# Minibinder mutations against a Bacteroides peptidase domain

The target is a Peptidase S24/S26A/S26B/S26C domain-containing protein from Bacteroides.

Target sequence: METRKEIDEVSEFTFAFRMIGDSMNNGSKWSFANGDYLRCDEVNIQDVKIGNDYVIKIGNGYTVRRISSINDRHITIFPLNPLYEESQISIDDIQQMFIVNSCQTKAI

Starting minibinder: QKKRRYFFFIIPVPDPDNGDELELYFIMKLREGESFDELLKRAIEKIANLFTDFDEEEFKLLYENSFFKPIRRR

The predicted pose of the binder on its target:
Amino acid sequence: METRKEIDEVSEFTFAFRMIGDSMNNGSKWSFANGDYLRCDEVNIQDVKIGNDYVIKIGNGYTVRRISSINDRHITIFPLNPLYEESQISIDDIQQMFIVNSCQTKAI
Amino acid sequence: QKKRRYFFFIIPVPDPDNGDELELYFIMKLREGESFDELLKRAIEKIANLFTDFDEEEFKLLYENSFFKPIRRR
Repeated sequence: METRKEIDEVSEFTFAFRMIGDSMNNGSKWSFANGDYLRCDEVNIQDVKIGNDYVIKIGNGYTVRRISSINDRHITIFPLNPLYEESQISIDDIQQMFIVNSCQTKAI
Repeated sequence: QKKRRYFFFIIPVPDPDNGDELELYFIMKLREGESFDELLKRAIEKIANLFTDFDEEEFKLLYENSFFKPIRRR
């Protein structure tokens, strides 16, 4: 049965990043609040798009940002909370990119 | 429907822009006939394939010290 196979595949492994802090919270229901779970998939830097949200591994740390611009050497990223500043990062400094596909607010 | 077959793993990861840490959160489904030790081995392999700086020995140590015990969800 195709349905049973699909259920098994979907339910075998899932990961998320849990949001800490308010840098991606602008009060809208499409932003991310403290404690939200961000379901992600790894993507290649060549496949990132302006306006999408990403967990970005830079050095030893991970950060959550939206992309506002991309060129051959740099991307400009910004947090959704206007109290925080945007920044420009070198593509050479990015170790991994994870696209945020969905957000779940339900607490454990 | 009635039995919980999911295990949750929570691993703190650094987030220098948002304070102390993000939490990396994994859900693994226990396969039919699989022991928990076999599930844990699969989780380590999946995590190691997804994350470039994953330290398998550090993960085992964190788990064994019980701060990151699996949590079953309904």

All structures and effects described here are model predictions, untested by experiment.

## K46F

Lys46, in the binder's first helix, becomes an aromatic phenylalanine. The starting design has no reliably placed binding mode, so the lysine has no known partners. With K46F introduced, predicted affinity holds about steady. The placement stays uncertain, and the starting design remains the running best.

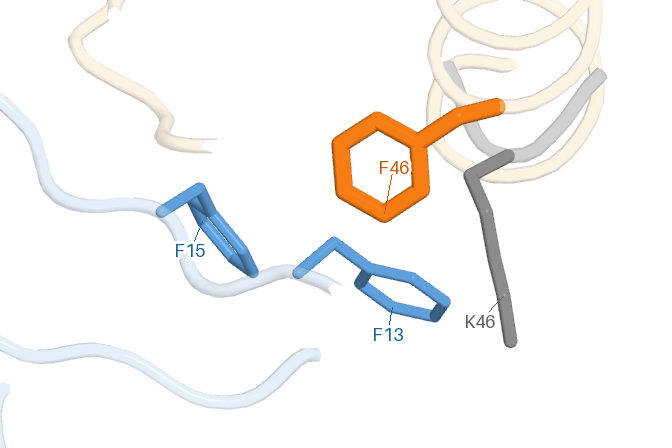
K46F near target Phe13 and Phe15, with the old side chain gray, the new one orange and target residues blue. The close-ups each come from a single predicted structure, whose polar contacts are dashed; the text counts only contacts that most of the models share.

## L24A and D53Y

Leu24 in the binder's second strand shrinks to alanine, and loop residue Asp53 becomes tyrosine; neither has assignable contacts. Against the target, this variant is predicted to perform worse than the running best. It also lacks a dependable pose, so contacts cannot explain the decline.

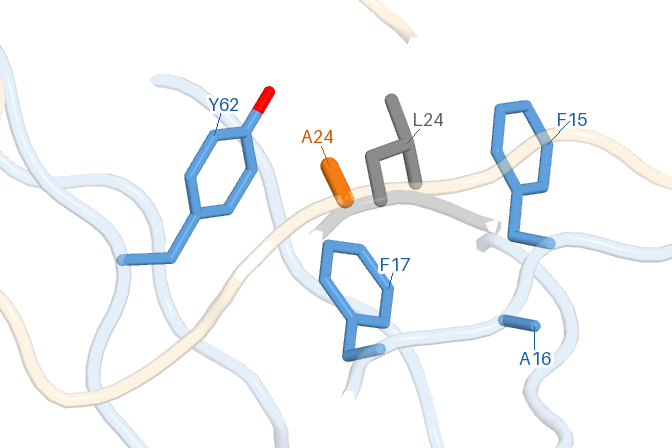
L24A with target Phe15, Ala16, Phe17 and Tyr62.

## I27V, K46I and E58M

These mutations fall in the binder's second strand, first helix and second helix, all still without defined partners. Modelled binding is stronger than that of the running best, and all three are carried forward.

A defined complex emerges: binder Val27 makes a backbone hydrogen bond with target Thr14, and binder Ile46 rests against target Phe13. Met58 has no consistent contact. Strand pairing and a nonpolar neighbor for the aromatic ring plausibly help, though phenylalanine alone at 46 was not enough.

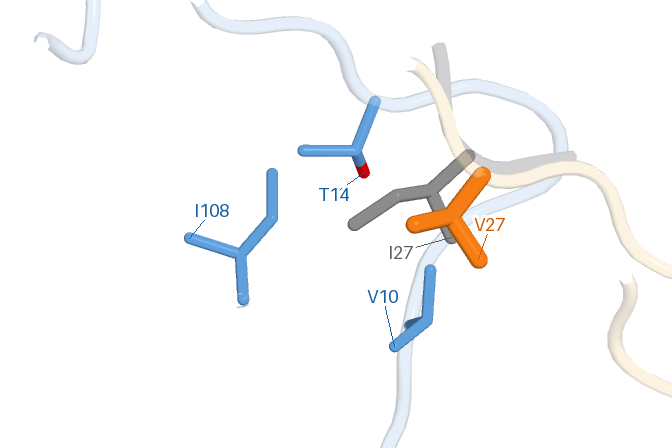
I27V with target Val10, Thr14 and Ile108.

## Y6W, D20V, L22A and D53S

Binder Tyr6, in the first strand, has no steady partner. Loop residue Asp20 hydrogen-bonds to target Tyr62, Thr63 and Val64 and forms a salt bridge with Arg65. The binder's Leu22, in the second strand, nestles among target Phe17, Met19, Tyr62 and Val64, while its Asp53 pairs with target Lys57.

Carrying these mutations, the modelled complex appears far less stable than the running best and loses its defined pose. Emptying the hydrophobic site around Leu22 is one possible cause among several.

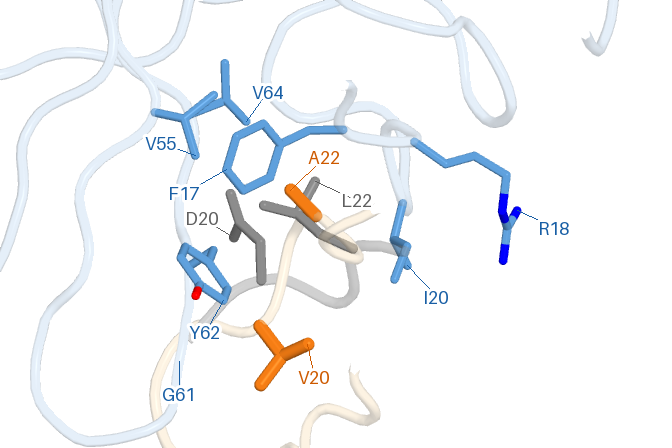
L22A and D20V with target residues including Phe17, Val55, Tyr62 and Val64.

## P14I, G19S, L22A and D53N

In the binder's loop, Pro14 grazes target Asn60 and Tyr62, and Gly19 brushes the same tyrosine. Binder Leu22 fills its hydrophobic site, and Asp53 holds the salt bridge to target Lys57.

When introduced, these mutations severely impair predicted binding, leaving no trustworthy pose. Like the previous variant, this one removes both the leucine side chain and the charge at 53, so either may matter.

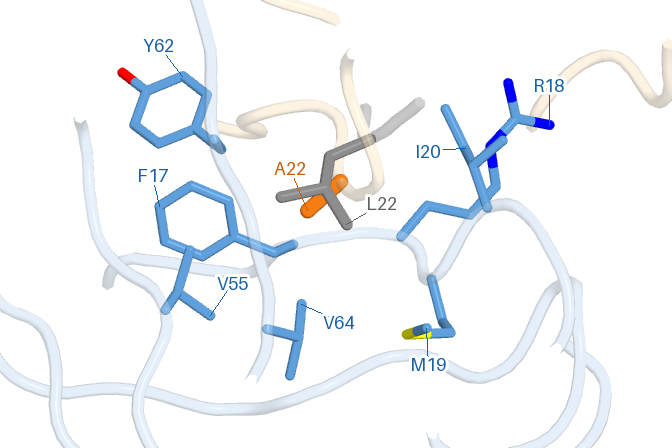
L22A with target residues including Phe17, Met19, Tyr62 and Val64.

## D15N, L24I, F26W and V27I

Binder loop residue Asp15 lies against target Asn60. Along the binder's second strand, Leu24 contacts target Phe15, Phe26 contacts target Phe13 and Phe15, and Val27 pairs with the target's Thr14 backbone.

Binding-wise, the variant is predicted to be heavily impaired, and its placement becomes uncertain. Each substitution is conservative, but together they may spoil a close fit along the strand.

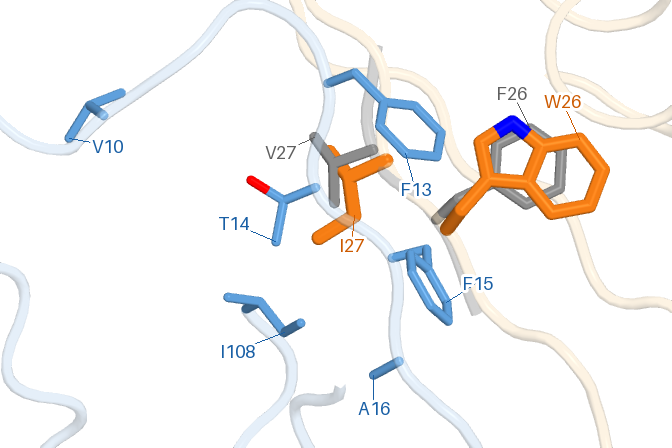
V27I and F26W with target residues including Phe13, Thr14, Phe15 and Ile108.

## D20S and E21D

Binder Asp20 makes polar contacts with target Tyr62 through Arg65. Its loop neighbor Glu21 lies against target Ile20 and bonds to its backbone. With both side chains shortened, predicted affinity falls, and the pose is no longer reliable. Reduced reach toward the target could be responsible, though the two mutations cannot be separated.

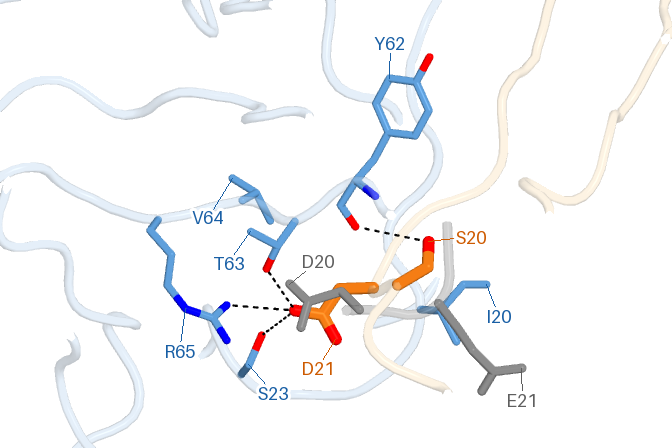
E21D and D20S with target residues including Ile20, Ser23, Thr63 and Arg65.

## D20V

Here binder Asp20 alone changes, exchanging the carboxylate that engages target Thr63 and Arg65 for a nonpolar branch. Against the target, the D20V variant is predicted to perform far better than the running best, and it is kept.

Binder Val20 only skims target Ile20, but the loop settles differently. Binder Pro16 now meets target Ile58 and Thr63, and binder Glu21 leans on Thr63. The gain probably comes from this rearrangement, so a residue rich in polar contacts need not be the best choice. The earlier loss with D20V evidently involved the accompanying mutations.

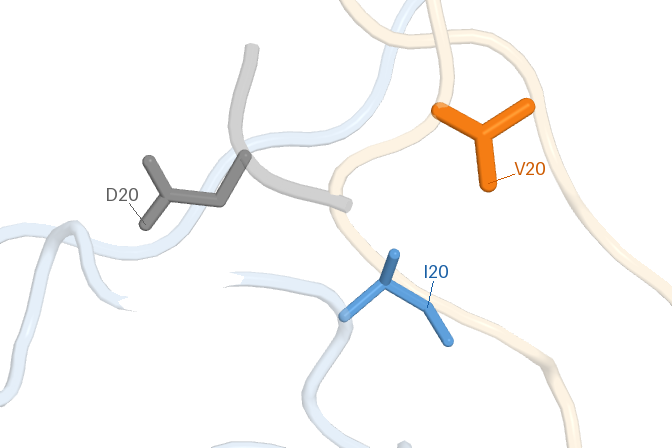
D20V beside target Ile20, with the old binder superimposed on the new pose.

## L24T and L50Y

Binder Leu24 sits against target Phe15. Binder Leu50, in the first helix, touches target Phe13 and hydrogen-bonds through its backbone to Gln96. Computed binding of this variant is far weaker than that of the running best, with no settled pose. Threonine puts a hydroxyl beside an aromatic surface and tyrosine adds bulk; either could disturb the fit.

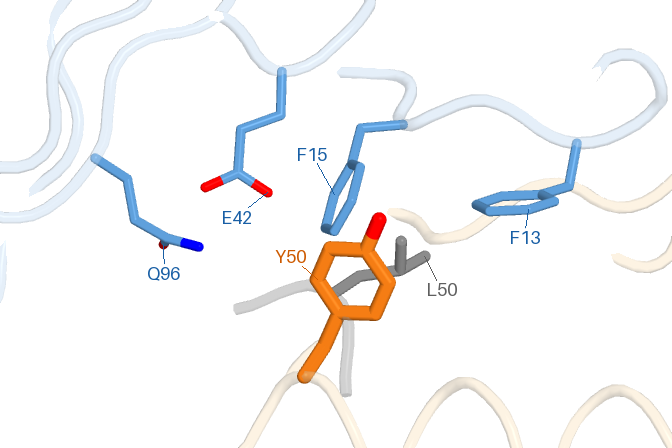
L50Y with target Phe13, Phe15, Glu42 and Gln96.

## V13L, E23R, M28Q and L50Q

Binder loop residue Val13 contacts target Tyr62. In the binder's second strand, Glu23 makes backbone and salt-bridge contacts with target Arg18 and touches Ile20. Binder Met28 and Leu50 both adjoin target Phe13.

Carrying these mutations, the predicted complex appears far less stable than the running best and cannot be placed with confidence. Likely liabilities are a positive charge facing target Arg18 and polar glutamines around target Phe13.

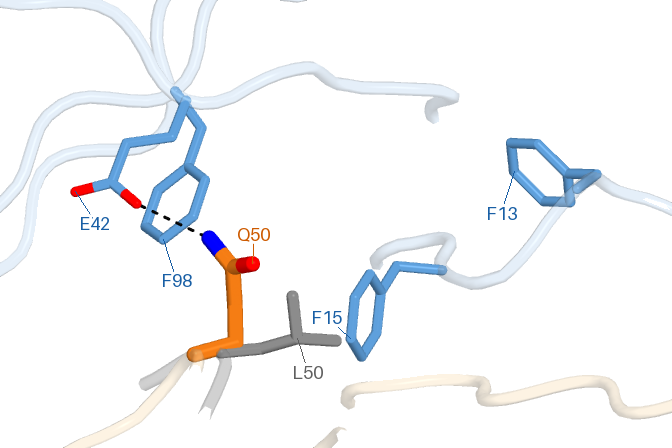
L50Q with target Phe13, Phe15, Glu42 and Phe98.

## P14K

In the rearranged binder loop, Pro14 forms a backbone hydrogen bond with target Tyr62. When introduced, P14K greatly impairs predicted binding.

Lysine keeps that bond, yet binder Pro16 loses target Ile58 and Thr63, and binder Tyr25 loses its packing against target Ala16. The rigid proline ring probably holds the loop in a shape that positions other residues.

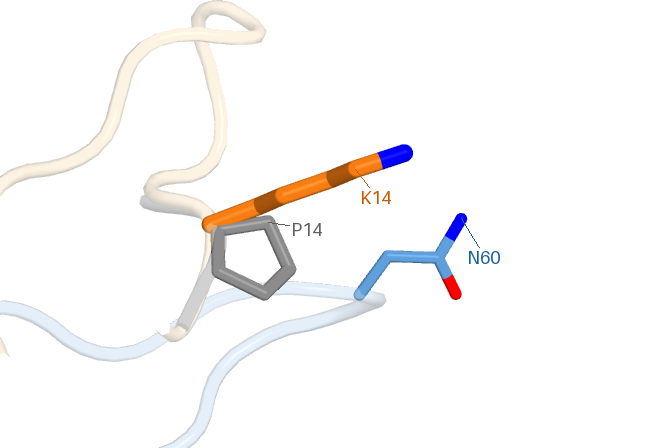
P14K near target Asn60.

## Y6W, M28I, L50I and F51L

Binder Tyr6 has no lasting partner, while Met28 and Leu50 flank target Phe13. Binder Phe51, just past the first helix, touches target Phe15, Phe17, Tyr62 and Phe98. Binding-wise, the variant is predicted to be improved, and all four mutations are retained.

The binder's Trp6 reaches target Glu12, and its Ile28 stays on target Phe13. Binder Ile50 shifts to target Phe15 and Phe98, which the smaller Leu51 vacates while keeping target Phe17 and Tyr62. Binder Val27 gains packing with target Thr14, although binder Tyr25 and Phe26 shed some contacts. Aliphatic side chains may fit this aromatic surface better, but no single mutation can be credited.

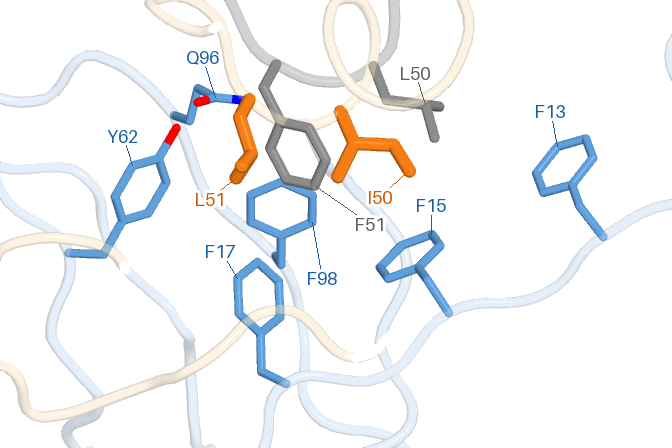
L50I and F51L with target residues including Phe15, Phe17, Tyr62 and Phe98.

## P14L, E21D and R74S

Binder Pro14 bonds to the backbone of target Tyr62. Binder Glu21 now hydrogen-bonds to target Ile20, Ser23 and Thr63 and forms a salt bridge with Arg65. The binder's terminal Arg74 grazes target Ile108. With these mutations introduced, predicted affinity falls sharply.

Binder Leu14 loses the backbone bond, and binder Pro16 leaves target Gly61. The shorter Asp21 no longer reaches target Ser23 or Arg65, and Ser74 has no steady partner. The result fits a need for both proline's rigidity and glutamate's length.

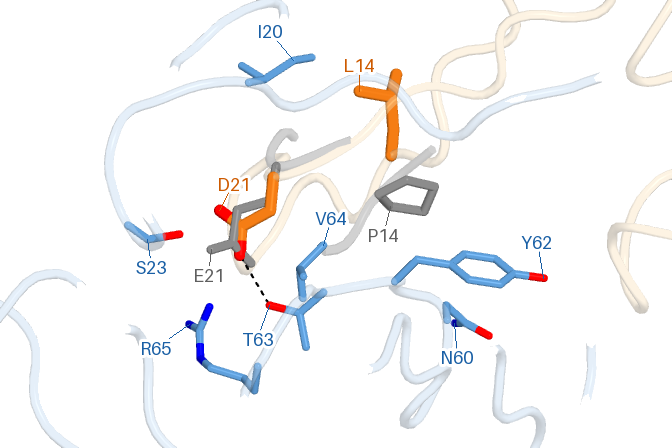
E21D and P14L with target residues including Ser23, Asn60, Tyr62 and Arg65.

## V13L and Y25V

Binder Val13 touches target Tyr62. Binder Tyr25, in the second strand, pairs with the backbone of target Ala16 and lies against Tyr37, Ala107 and Ile108. Against the target, this variant is predicted to outperform the running best, and both mutations are carried forward.

The longer Leu13 adds target Phe17, which binder Leu22 relinquishes. Val25 retains the backbone pairing and target Tyr37 and Ile108, trading Ala107 for Arg18. The backbone of binder Thr52 switches from target Tyr62 to Lys57. Leucine's reach and valine's preference for strands could each contribute.

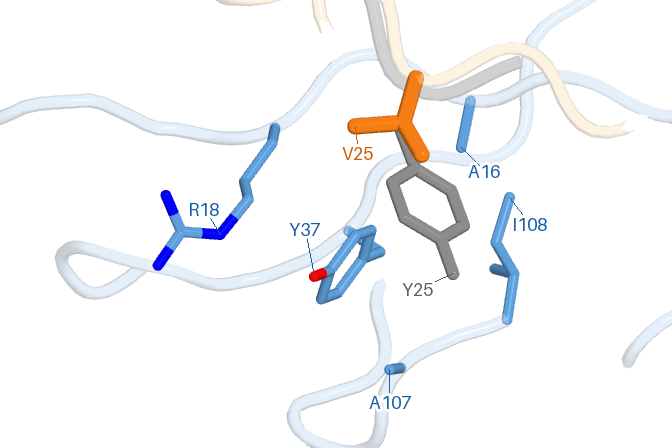
Y25V with target Ala16, Arg18, Tyr37, Ala107 and Ile108.

## L13I, V25T, I46V and L51M

Binder Leu13 and Leu51 share target Phe17 and Tyr62. Binder Val25 contacts target Ala16, Arg18, Tyr37 and Ile108, and binder Ile46 contacts target Phe13. Modelled binding of this variant is far weaker than that of the running best.

Ile13 and Val46 keep their partners, but Met51 loses target Phe17. Thr25 adds a hydrogen bond to target Ala16 while losing Ile108. The binder's Pro14 and Pro16 also lose their hold on target Tyr62, Ile58 and Gly61. Poorer nonpolar packing and a displaced loop probably outweigh the added bond.

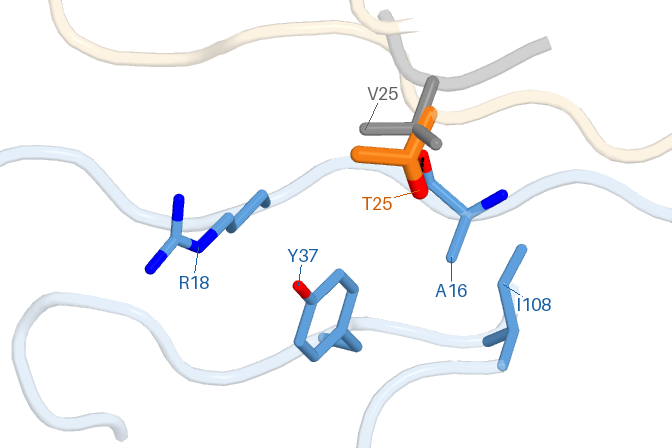
V25T with target Ala16, Arg18, Tyr37 and Ile108.

## D15G, V25H, R31S and D53F

Binder Asp15 brushes target Gly61 and Tyr62, and binder Val25 lies against target Arg18, Tyr37 and Ile108. Binder loop residues Arg31 and Asp53 form salt bridges with target Glu12 and Lys57, respectively. Carrying these mutations, the computed complex appears far less stable than the running best.

Both salt bridges disappear, although Phe53 finds target Tyr62. His25 loses target Ile108, and Gly15 keeps only glancing contacts. Binder Pro16 slips from target Ile58, and binder Glu21 loosens from target Ser23 and Thr63. Lost charge pairing and a more flexible loop may both contribute.

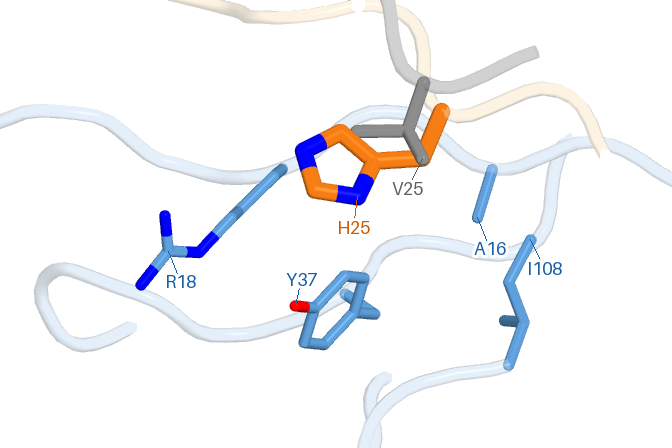
V25H with target Ala16, Arg18, Tyr37 and Ile108.

## The resulting design

The best design overall is the V13L and Y25V variant, which also carries Y6W, D20V, I27V, M28I, K46I, L50I, F51L and E58M. It has a confidently modelled interface and is predicted to bind far better than the start.

Final sequence: QKKRRWFFFIIPLPDPDNGVELELVFVIKLREGESFDELLKRAIEIIANILTDFDEEMFKLLYENSFFKPIRRR

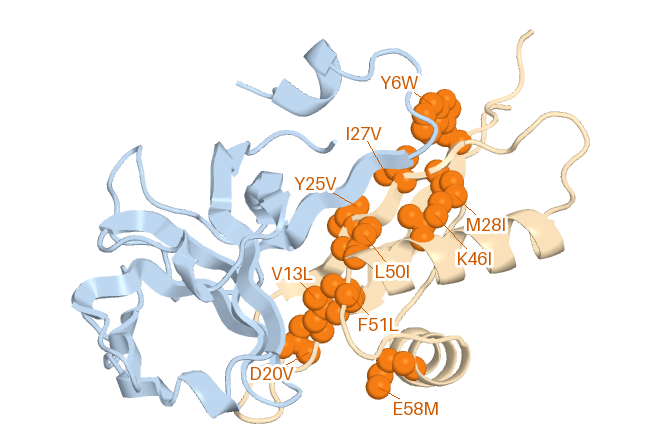
The final complex, with the target pale blue, the binder pale orange and side chains that differ from the start as orange spheres.

## What the target wants from a binder

The predictions favor a strand that pairs with the target's backbone, with binder Glu21, Glu23, Val25, Val27 and Lys29 facing target Ile20, Arg18, Ala16, Thr14 and Glu12, respectively.

They also favor closely fitted hydrophobic side chains. Binder Phe26, Ile28 and Ile46 cover target Phe13, while binder Leu24 and Ile50 cover target Phe15. Binder Leu13 and Leu51 meet target Phe17 and Tyr62, and binder Leu22 fills the site lined by target Met19, Val55, Tyr62 and Val64.

In the binder's loop, the preferred arrangement keeps Pro14 and has valine rather than aspartate at 20, seating Pro16 against target Ile58, Gly61 and Thr63. Complementary charges border the interface: binder Glu21, Glu23 and Asp53 pair with target Arg65, Arg18 and Lys57, and binder Arg31 and Arg42 pair with target Glu12.

The predictions argue most directly against replacing binder Pro14. Variants that truncate Leu22 or Leu24, shorten Glu21, put polar groups at the hydrophobic positions or remove the charge at 23, 31 or 53 also fare poorly, though each of those cautions rests on several mutations made together.